# Side-chain edits in a minibinder against a DUF6922 domain-containing protein

A tyrosine, its ring tipped with a hydroxyl, stands out at a largely helical site on the target, a DUF6922 domain-containing protein from Bacteria candidate phyla. A 76-residue minibinder was edited against this site, and each mutant was compared with the running best. All structures and binding outcomes described here were computed, not measured.

Target sequence: MKKKKMSLPQNNAAQFRHLFWFLNAGKLDVSQDKNLIIHQVLSHGSMDDVRRLFQMYGQPTIRREFKKPKPGLYYPSILNFVQYLLGVKKLDKKKYLKKIYAAPLRNFRR

Starting binder sequence: NSKKSLLELAREVLRKLKEQGANTIEEFNKVMDEVKSENPGLTEEEKEKLHQIGAKIFVLELGTDEQIEKLVKKYE

Predicted structure:
Amino acid sequence: MKKKKMSLPQNNAAQFRHLFWFLNAGKLDVSQDKNLIIHQVLSHGSMDDVRRLFQMYGQPTIRREFKKPKPGLYYPSILNFVQYLLGVKKLDKKKYLKKIYAAPLRNFRR
Amino acid sequence: NSKKSLLELAREVLRKLKEQGANTIEEFNKVMDEVKSENPGLTEEEKEKLHQIGAKIFVLELGTDEQIEKLVKKYE
Repeated sequence: MKKKKMSLPQNNAAQFRHLFWFLNAGKLDVSQDKNLIIHQVLSHGSMDDVRRLFQMYGQPTIRREFKKPKPGLYYPSILNFVQYLLGVKKLDKKKYLKKIYAAPLRNFRR
Repeated sequence: NSKKSLLELAREVLRKLKEQGANTIEEFNKVMDEVKSENPGLTEEEKEKLHQIGAKIFVLELGTDEQIEKLVKKYE
């Protein structure tokens, strides 16, 4: 049997519990849900949450999952920061931005 | 050499992040803007490299000369 192996992932996922109000956080699996966890922490987490994310997955995994977009999560300033953090220059930003920012904002430059 | 190296600039970013107690993206961006404005001779490529280096210093909380040197080496 067995085994609930989420191998203590509840302890690790518990540190992000405040970011998963839309789910039953007890069902998060660190491995199977890594794309969801990574995007939610990058888009809505504090810097301490992001640091814990890097400890959990490491930069290569975070970068790879970030490049698989999840729509409607990011404010523009946060997306820009994450692009620098992960060294991702080319990105279809509309696949990441919150809906109100998904179109070009020509009239509000500077 | 009157132009600061990428390593010297990265050390300056670290020093400013610590001095200002930067803990938010907005505070980080302020530090980056200050360093870039104080170094107007940087190319756009150099500014981008420095911004990526700065973001990693900030998130990974790098604090030693050896850590900064190792990071910068990846961008040279």

## His51Gly

His51Gly, in the binder's third helix, was predicted to impair binding. Histidine had rested against the target's Tyr84, which glycine only grazed. Binder Lys36 gained a hydrogen bond to that tyrosine, while binder Leu60 left the target's Phe54. Losing the side chain probably cost both packing and helix stability.

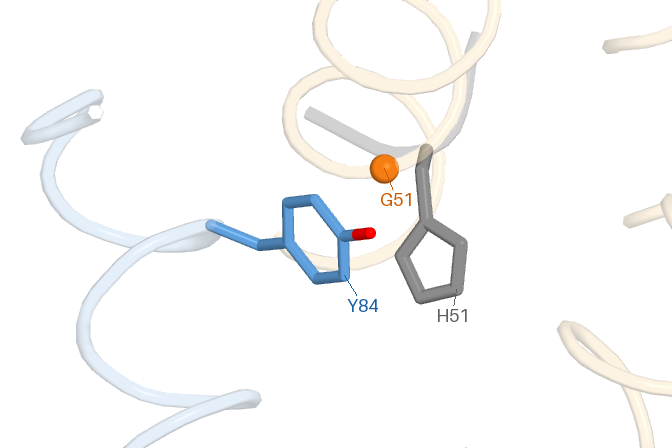
His51Gly beside Tyr84, with the old side chain in gray, the new residue in orange and target residues in blue. Dashes in these pictures mark polar contacts in a single prediction; the description keeps to bonds found in a majority of the models.

## Glu48Met and Leu60Arg

Together, Glu48Met and Leu60Arg were predicted to impair binding severely. These third-helix positions had touched the target's Tyr84 and Lys89, and its Phe54, respectively. The mutant could not be placed reliably, and neither edit could be blamed individually.

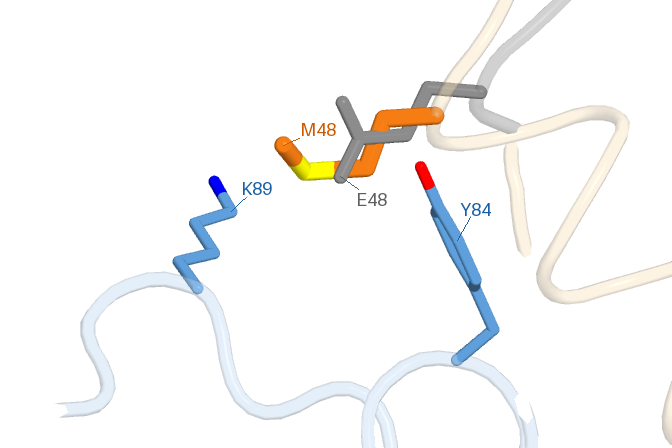
Glu48Met with the target's Tyr84 and Lys89.

## Glu48Asp and Ala55Leu

Predicted binding fell sharply with Glu48Asp and Ala55Leu, and the binder's position became uncertain. Its Ala55 had nestled among the target's Phe81, Tyr84 and Leu85, where leucine may have been too bulky. The shorter acid at 48 could also have contributed.

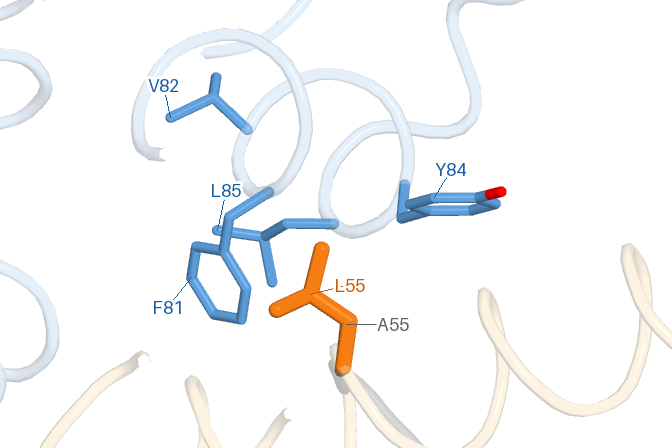
Ala55Leu laid onto the earlier design's pose, with the target's Phe81, Val82, Tyr84 and Leu85.

## Gln52Glu and Val59Leu

Gln52Glu and Val59Leu, both in the third helix, left predicted binding essentially unchanged. Glutamate still met the target's Tyr84. Leucine gave up the target's Phe81 but kept Leu85 and reached Met47, Val50, Arg51 and Phe54. Contacts lost at binder Ala55, Lys56 and Leu60 may have offset these gains, and neither edit was retained.

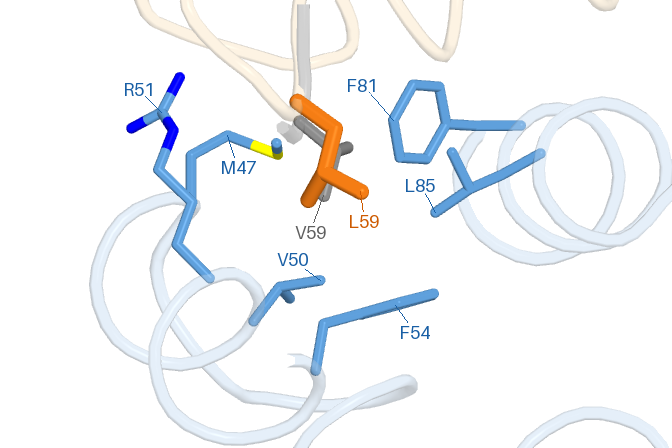
Val59Leu with the target's Met47, Val50, Arg51, Phe54, Phe81 and Leu85.

## Val59Arg

Val59Arg was predicted to impair binding greatly. Valine had lain against the target's Phe81 and Leu85, its backbone hydrogen-bonded to the target's Arg51. No dependable arrangement emerged with arginine, whose charge plausibly suited neither the nonpolar patch nor that positive neighbour.

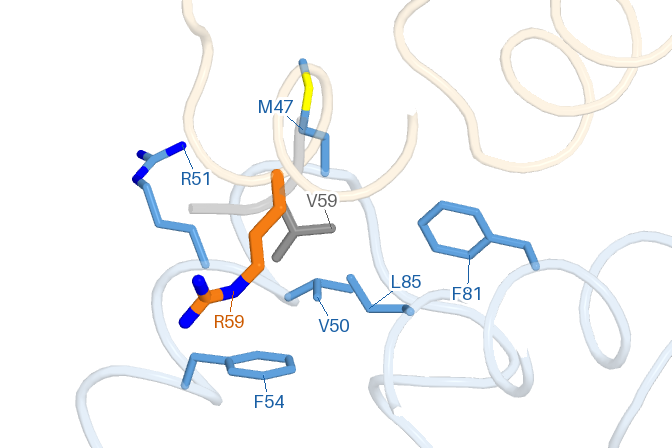
Val59Arg with the target's Met47, Val50, Arg51, Phe54, Phe81 and Leu85.

## Ile25Met

In the second helix, Ile25Met weakened predicted binding. Methionine preserved isoleucine's contacts with the target's Ile78 and Phe81, but binder Ala55 lost Phe81. The longer, more flexible side chain may have disturbed the fit around that ring.

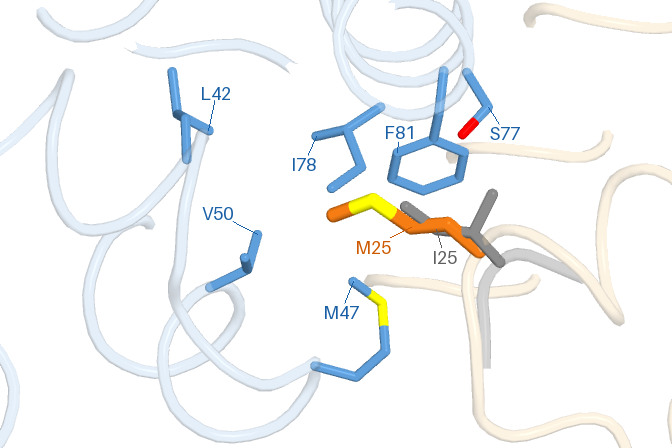
Ile25Met with target residues including Met47, Ile78 and Phe81.

## Phe58Tyr

Phe58Tyr, in the third helix, was predicted to impair binding. The ring still touched the target's Met47 and Phe81, but the backbone hydrogen bond to the target's Arg51 disappeared. Accommodating the added hydroxyl perhaps shifted the backbone.

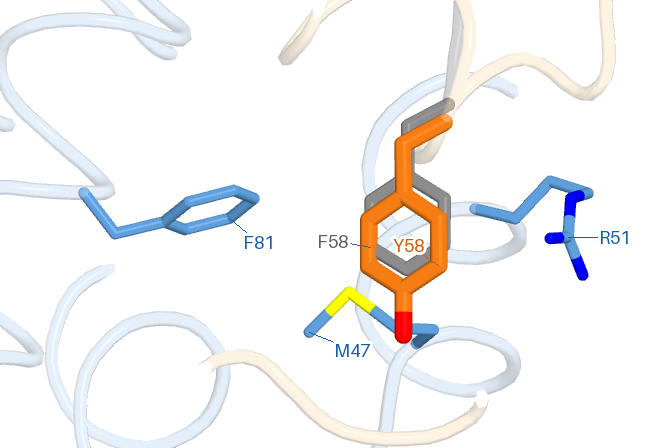
Phe58Tyr with the target's Met47, Arg51 and Phe81.

## Phe28Thr and Glu61Arg

A large predicted loss followed Phe28Thr and Glu61Arg, and the modelled complex became unreliable. Binder Phe28, in the second helix, had met the target's Phe81, while loop residue Glu61 had formed a salt bridge with the target's Arg51. Removing the ring or reversing the charge could each have been responsible.

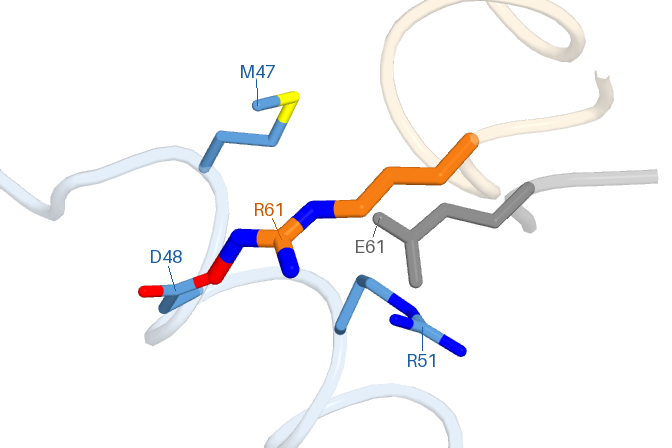
Glu61Arg with the target's Met47, Asp48 and Arg51.

## Asn23Ile

The loop edit Asn23Ile was predicted to impair binding. Asparagine had only brushed the target's Met47, and isoleucine made no lasting contact. So small a change at the interface did not explain the result.

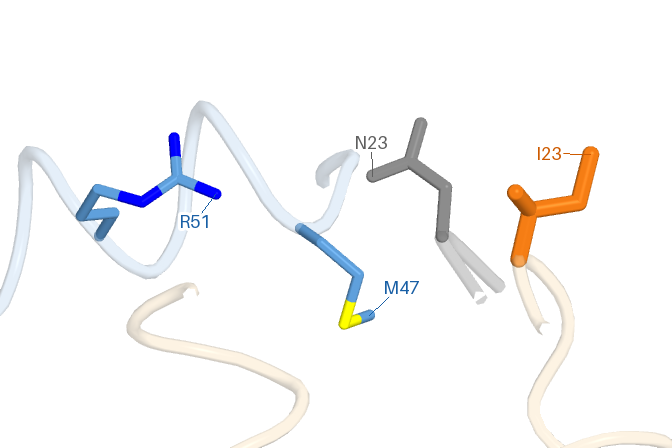
Asn23Ile with the target's Met47 and Arg51.

## Ile25Val and His51Gly

Combining Ile25Val with His51Gly was predicted to improve binding, and this mutant replaced the starting design as the running best. Valine kept the contacts with the target's Ile78 and Phe81, while glycine again scarcely reached its Tyr84. Because His51Gly alone had been unfavourable, the gain pointed to valine, whose smaller size perhaps allowed a closer fit.

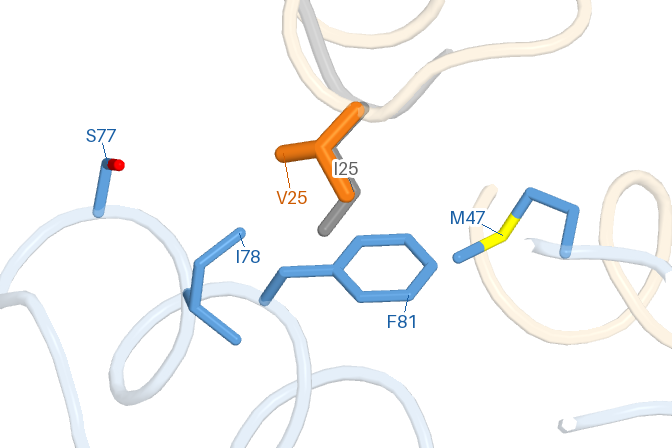
Ile25Val with the target's Met47, Ser77, Ile78 and Phe81.

## Asp33Lys and Glu45Lys

Asp33Lys and Glu45Lys made no appreciable difference to predicted binding. These positions, in the second and third helices, had no persistent target contact with either charge, which probably explained the tolerance. The running best stood.

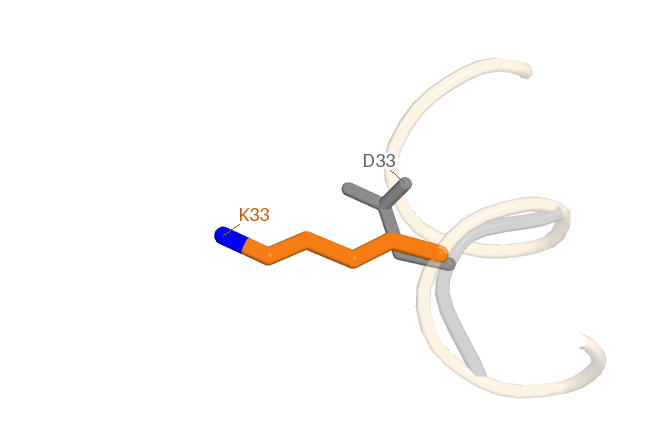
Asp33Lys, with no target residue close enough to be drawn.

## Gly51Ser

Gly51Ser was predicted to improve binding and was carried forward. Serine restored the contact with the target's Tyr84 that glycine had all but lost. A small side chain apparently sufficed to meet the ring, and may also have steadied the helix.

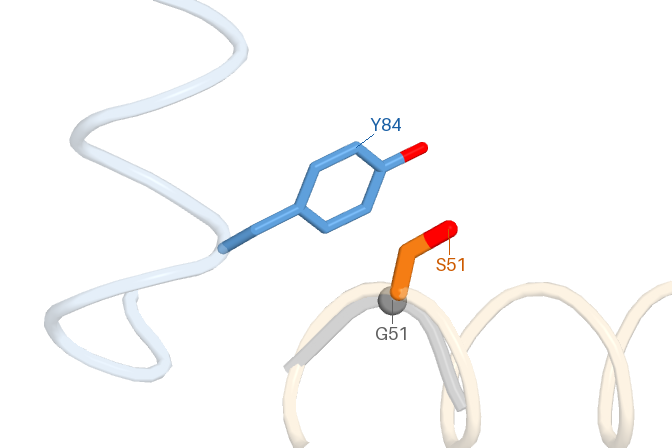
Gly51Ser with the target's Tyr84.

## Asn23Trp and Phe28Val

With Asn23Trp and Phe28Val, predicted binding deteriorated markedly. Tryptophan lost asparagine's faint contacts with the target's Met47 and Arg51, although valine still reached its Phe81. Binder Gln52 moved from the target's Tyr84 to Gly87. Binder Asn29 gained a hydrogen bond to the backbone of the target's Ser77, but those from binder Lys56 and Phe58 vanished. The interface seemed to have shifted, through either edit or both.

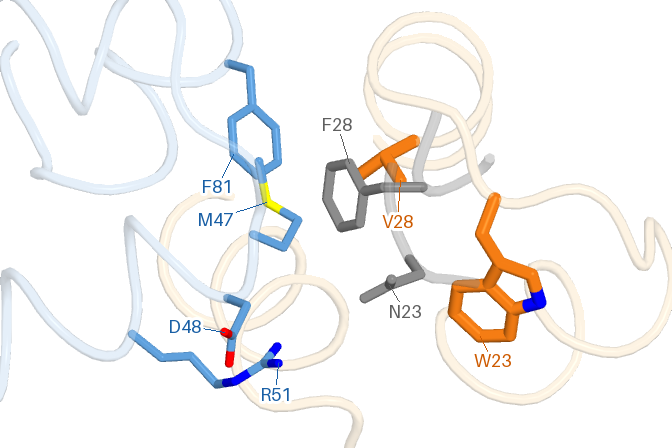
Phe28Val and Asn23Trp with the target's Met47, Asp48, Arg51 and Phe81.

## Val25Phe and Ala55Arg

Val25Phe with Ala55Arg was predicted to impair binding heavily, leaving no trustworthy placement of the binder. Both edits put large side chains where small ones had adjoined the target's Phe81. Crowding was a likely cause, perhaps compounded by burying arginine's charge.

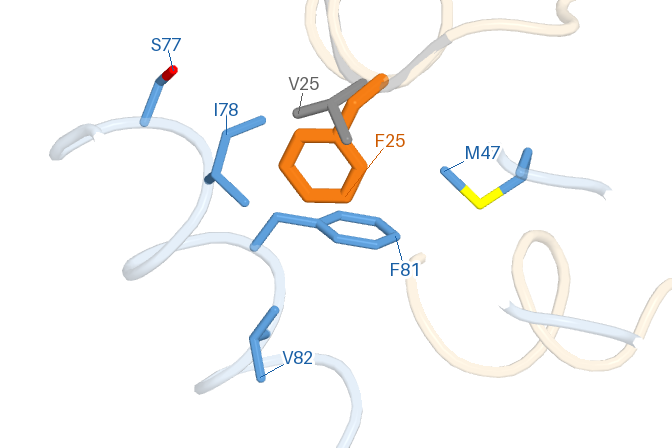
Val25Phe laid onto the earlier design's pose, with target residues including Ile78 and Phe81.

## Phe58Val

Phe58Val was predicted to improve binding and gave the next running best. Valine relinquished the target's Phe81 but retained contact with its Met47 and the backbone hydrogen bond to its Arg51. Binder Asn23 now settled against Met47 too. Given the loss with tyrosine, this position appeared to favour less bulk.

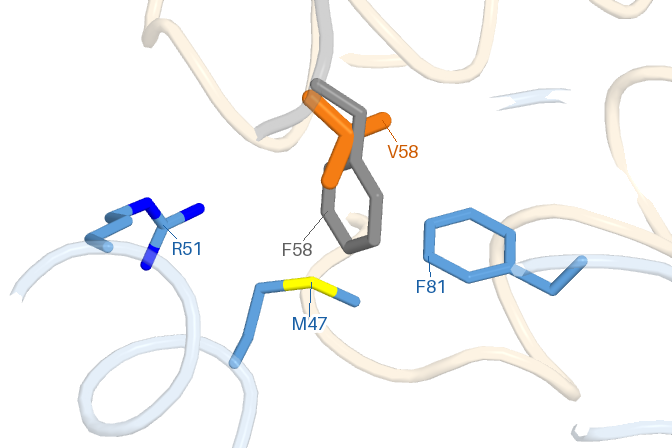
Phe58Val with the target's Met47, Arg51 and Phe81.

## Val25Phe

On its own, Val25Phe caused a steep drop in predicted binding. The ring added the target's Met47 to valine's partners, Ile78 and Phe81, and binder Val58 gained Phe81, but binder Asn23 lost Met47. The extra contacts evidently did not make a better fit. Like methionine, phenylalanine was probably too large here.

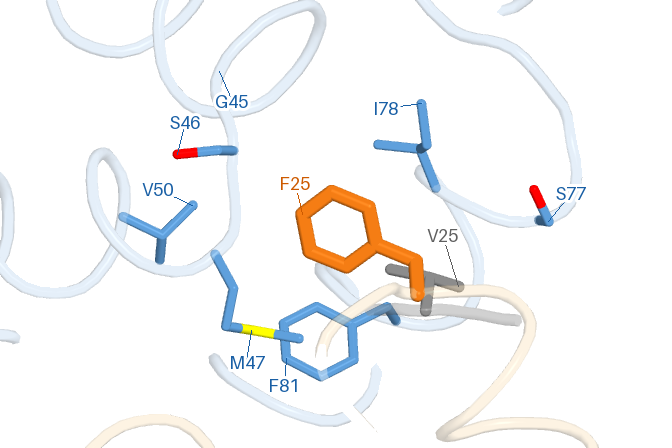
Val25Phe with target residues including Met47, Val50, Ile78 and Phe81.

## Asn23His and Glu61Leu

The loop edits Asn23His and Glu61Leu were predicted to impair binding. In the running best, binder Asn23 touched the target's Met47 and hydrogen-bonded to its Arg51, whereas histidine only skimmed Met47. Leucine stayed against Arg51 but could not form glutamate's salt bridge, and binder Val59 lost the target's Phe54. Either lost polar interaction might have accounted for the decline.

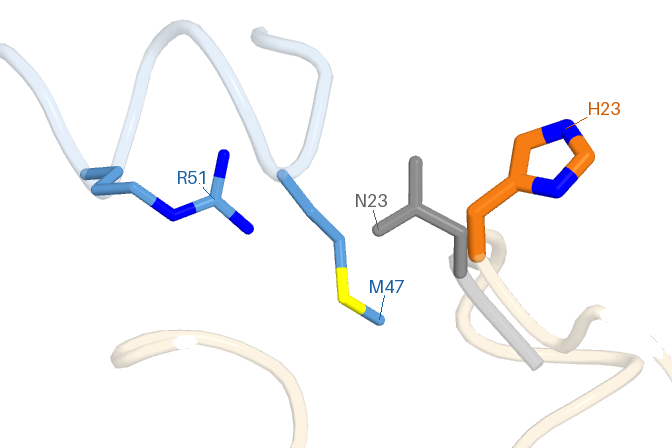
Asn23His with the target's Met47 and Arg51.

## Phe28Leu

Predicted binding was also impaired by Phe28Leu. In the running best, phenylalanine spanned the target's Phe81 and Tyr84, but leucine reached only Phe81. Binder Ala55 and Val59 lost the target's Tyr84 and Phe54, respectively, suggesting that the ring had supported the wider interface.

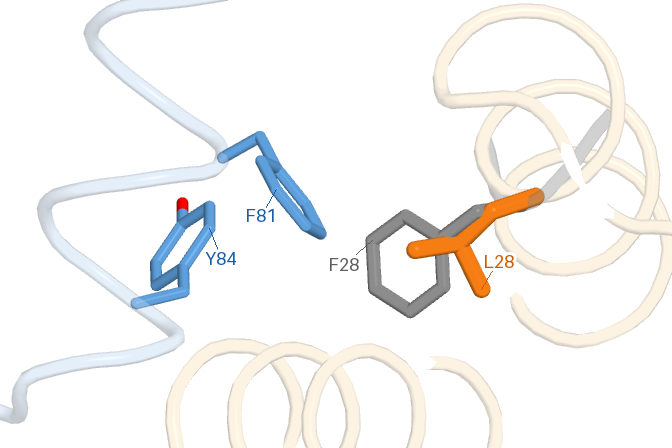
Phe28Leu with the target's Phe81 and Tyr84.

## The resulting design and the target's preferences

The best design overall carried Ile25Val, His51Ser (reached through glycine) and Phe58Val. It was predicted to bind far better than the starting design, with a confidently modelled interface.

Final binder sequence: NSKKSLLELAREVLRKLKEQGANTVEEFNKVMDEVKSENPGLTEEEKEKLSQIGAKIVVLELGTDEQIEKLVKKYE

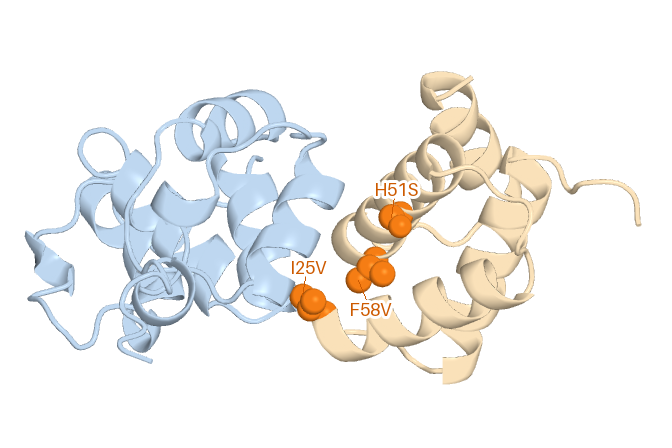
The final complex, with the target in pale blue, the binder in pale orange and side chains that differ from the start as orange spheres.

The predictions favoured a closely fitted, mostly nonpolar surface around the target's Phe81, Tyr84 and Leu85. On the binder, this meant compact valines at 25 and 58, phenylalanine at 28, and valine at 59, where leucine was tolerated alongside Gln52Glu. Alanine at 55 probably suited its confined space, although it was never edited alone. Serine at 51 was preferred to glycine and met the target's Tyr84 together with binder Glu48 and Gln52.

Polar interactions completed the modelled interface. The target's Arg51 was held by binder Asn23, Glu61 and the backbone at 58 and 59, while binder Lys56 hydrogen-bonded to the backbone of the target's Leu85. The predictions argued against extra bulk at binder positions 25 and 58, arginine at 59 and removal of the ring at 28. They also favoured keeping Asn23 and, less certainly, the negative charge at 61.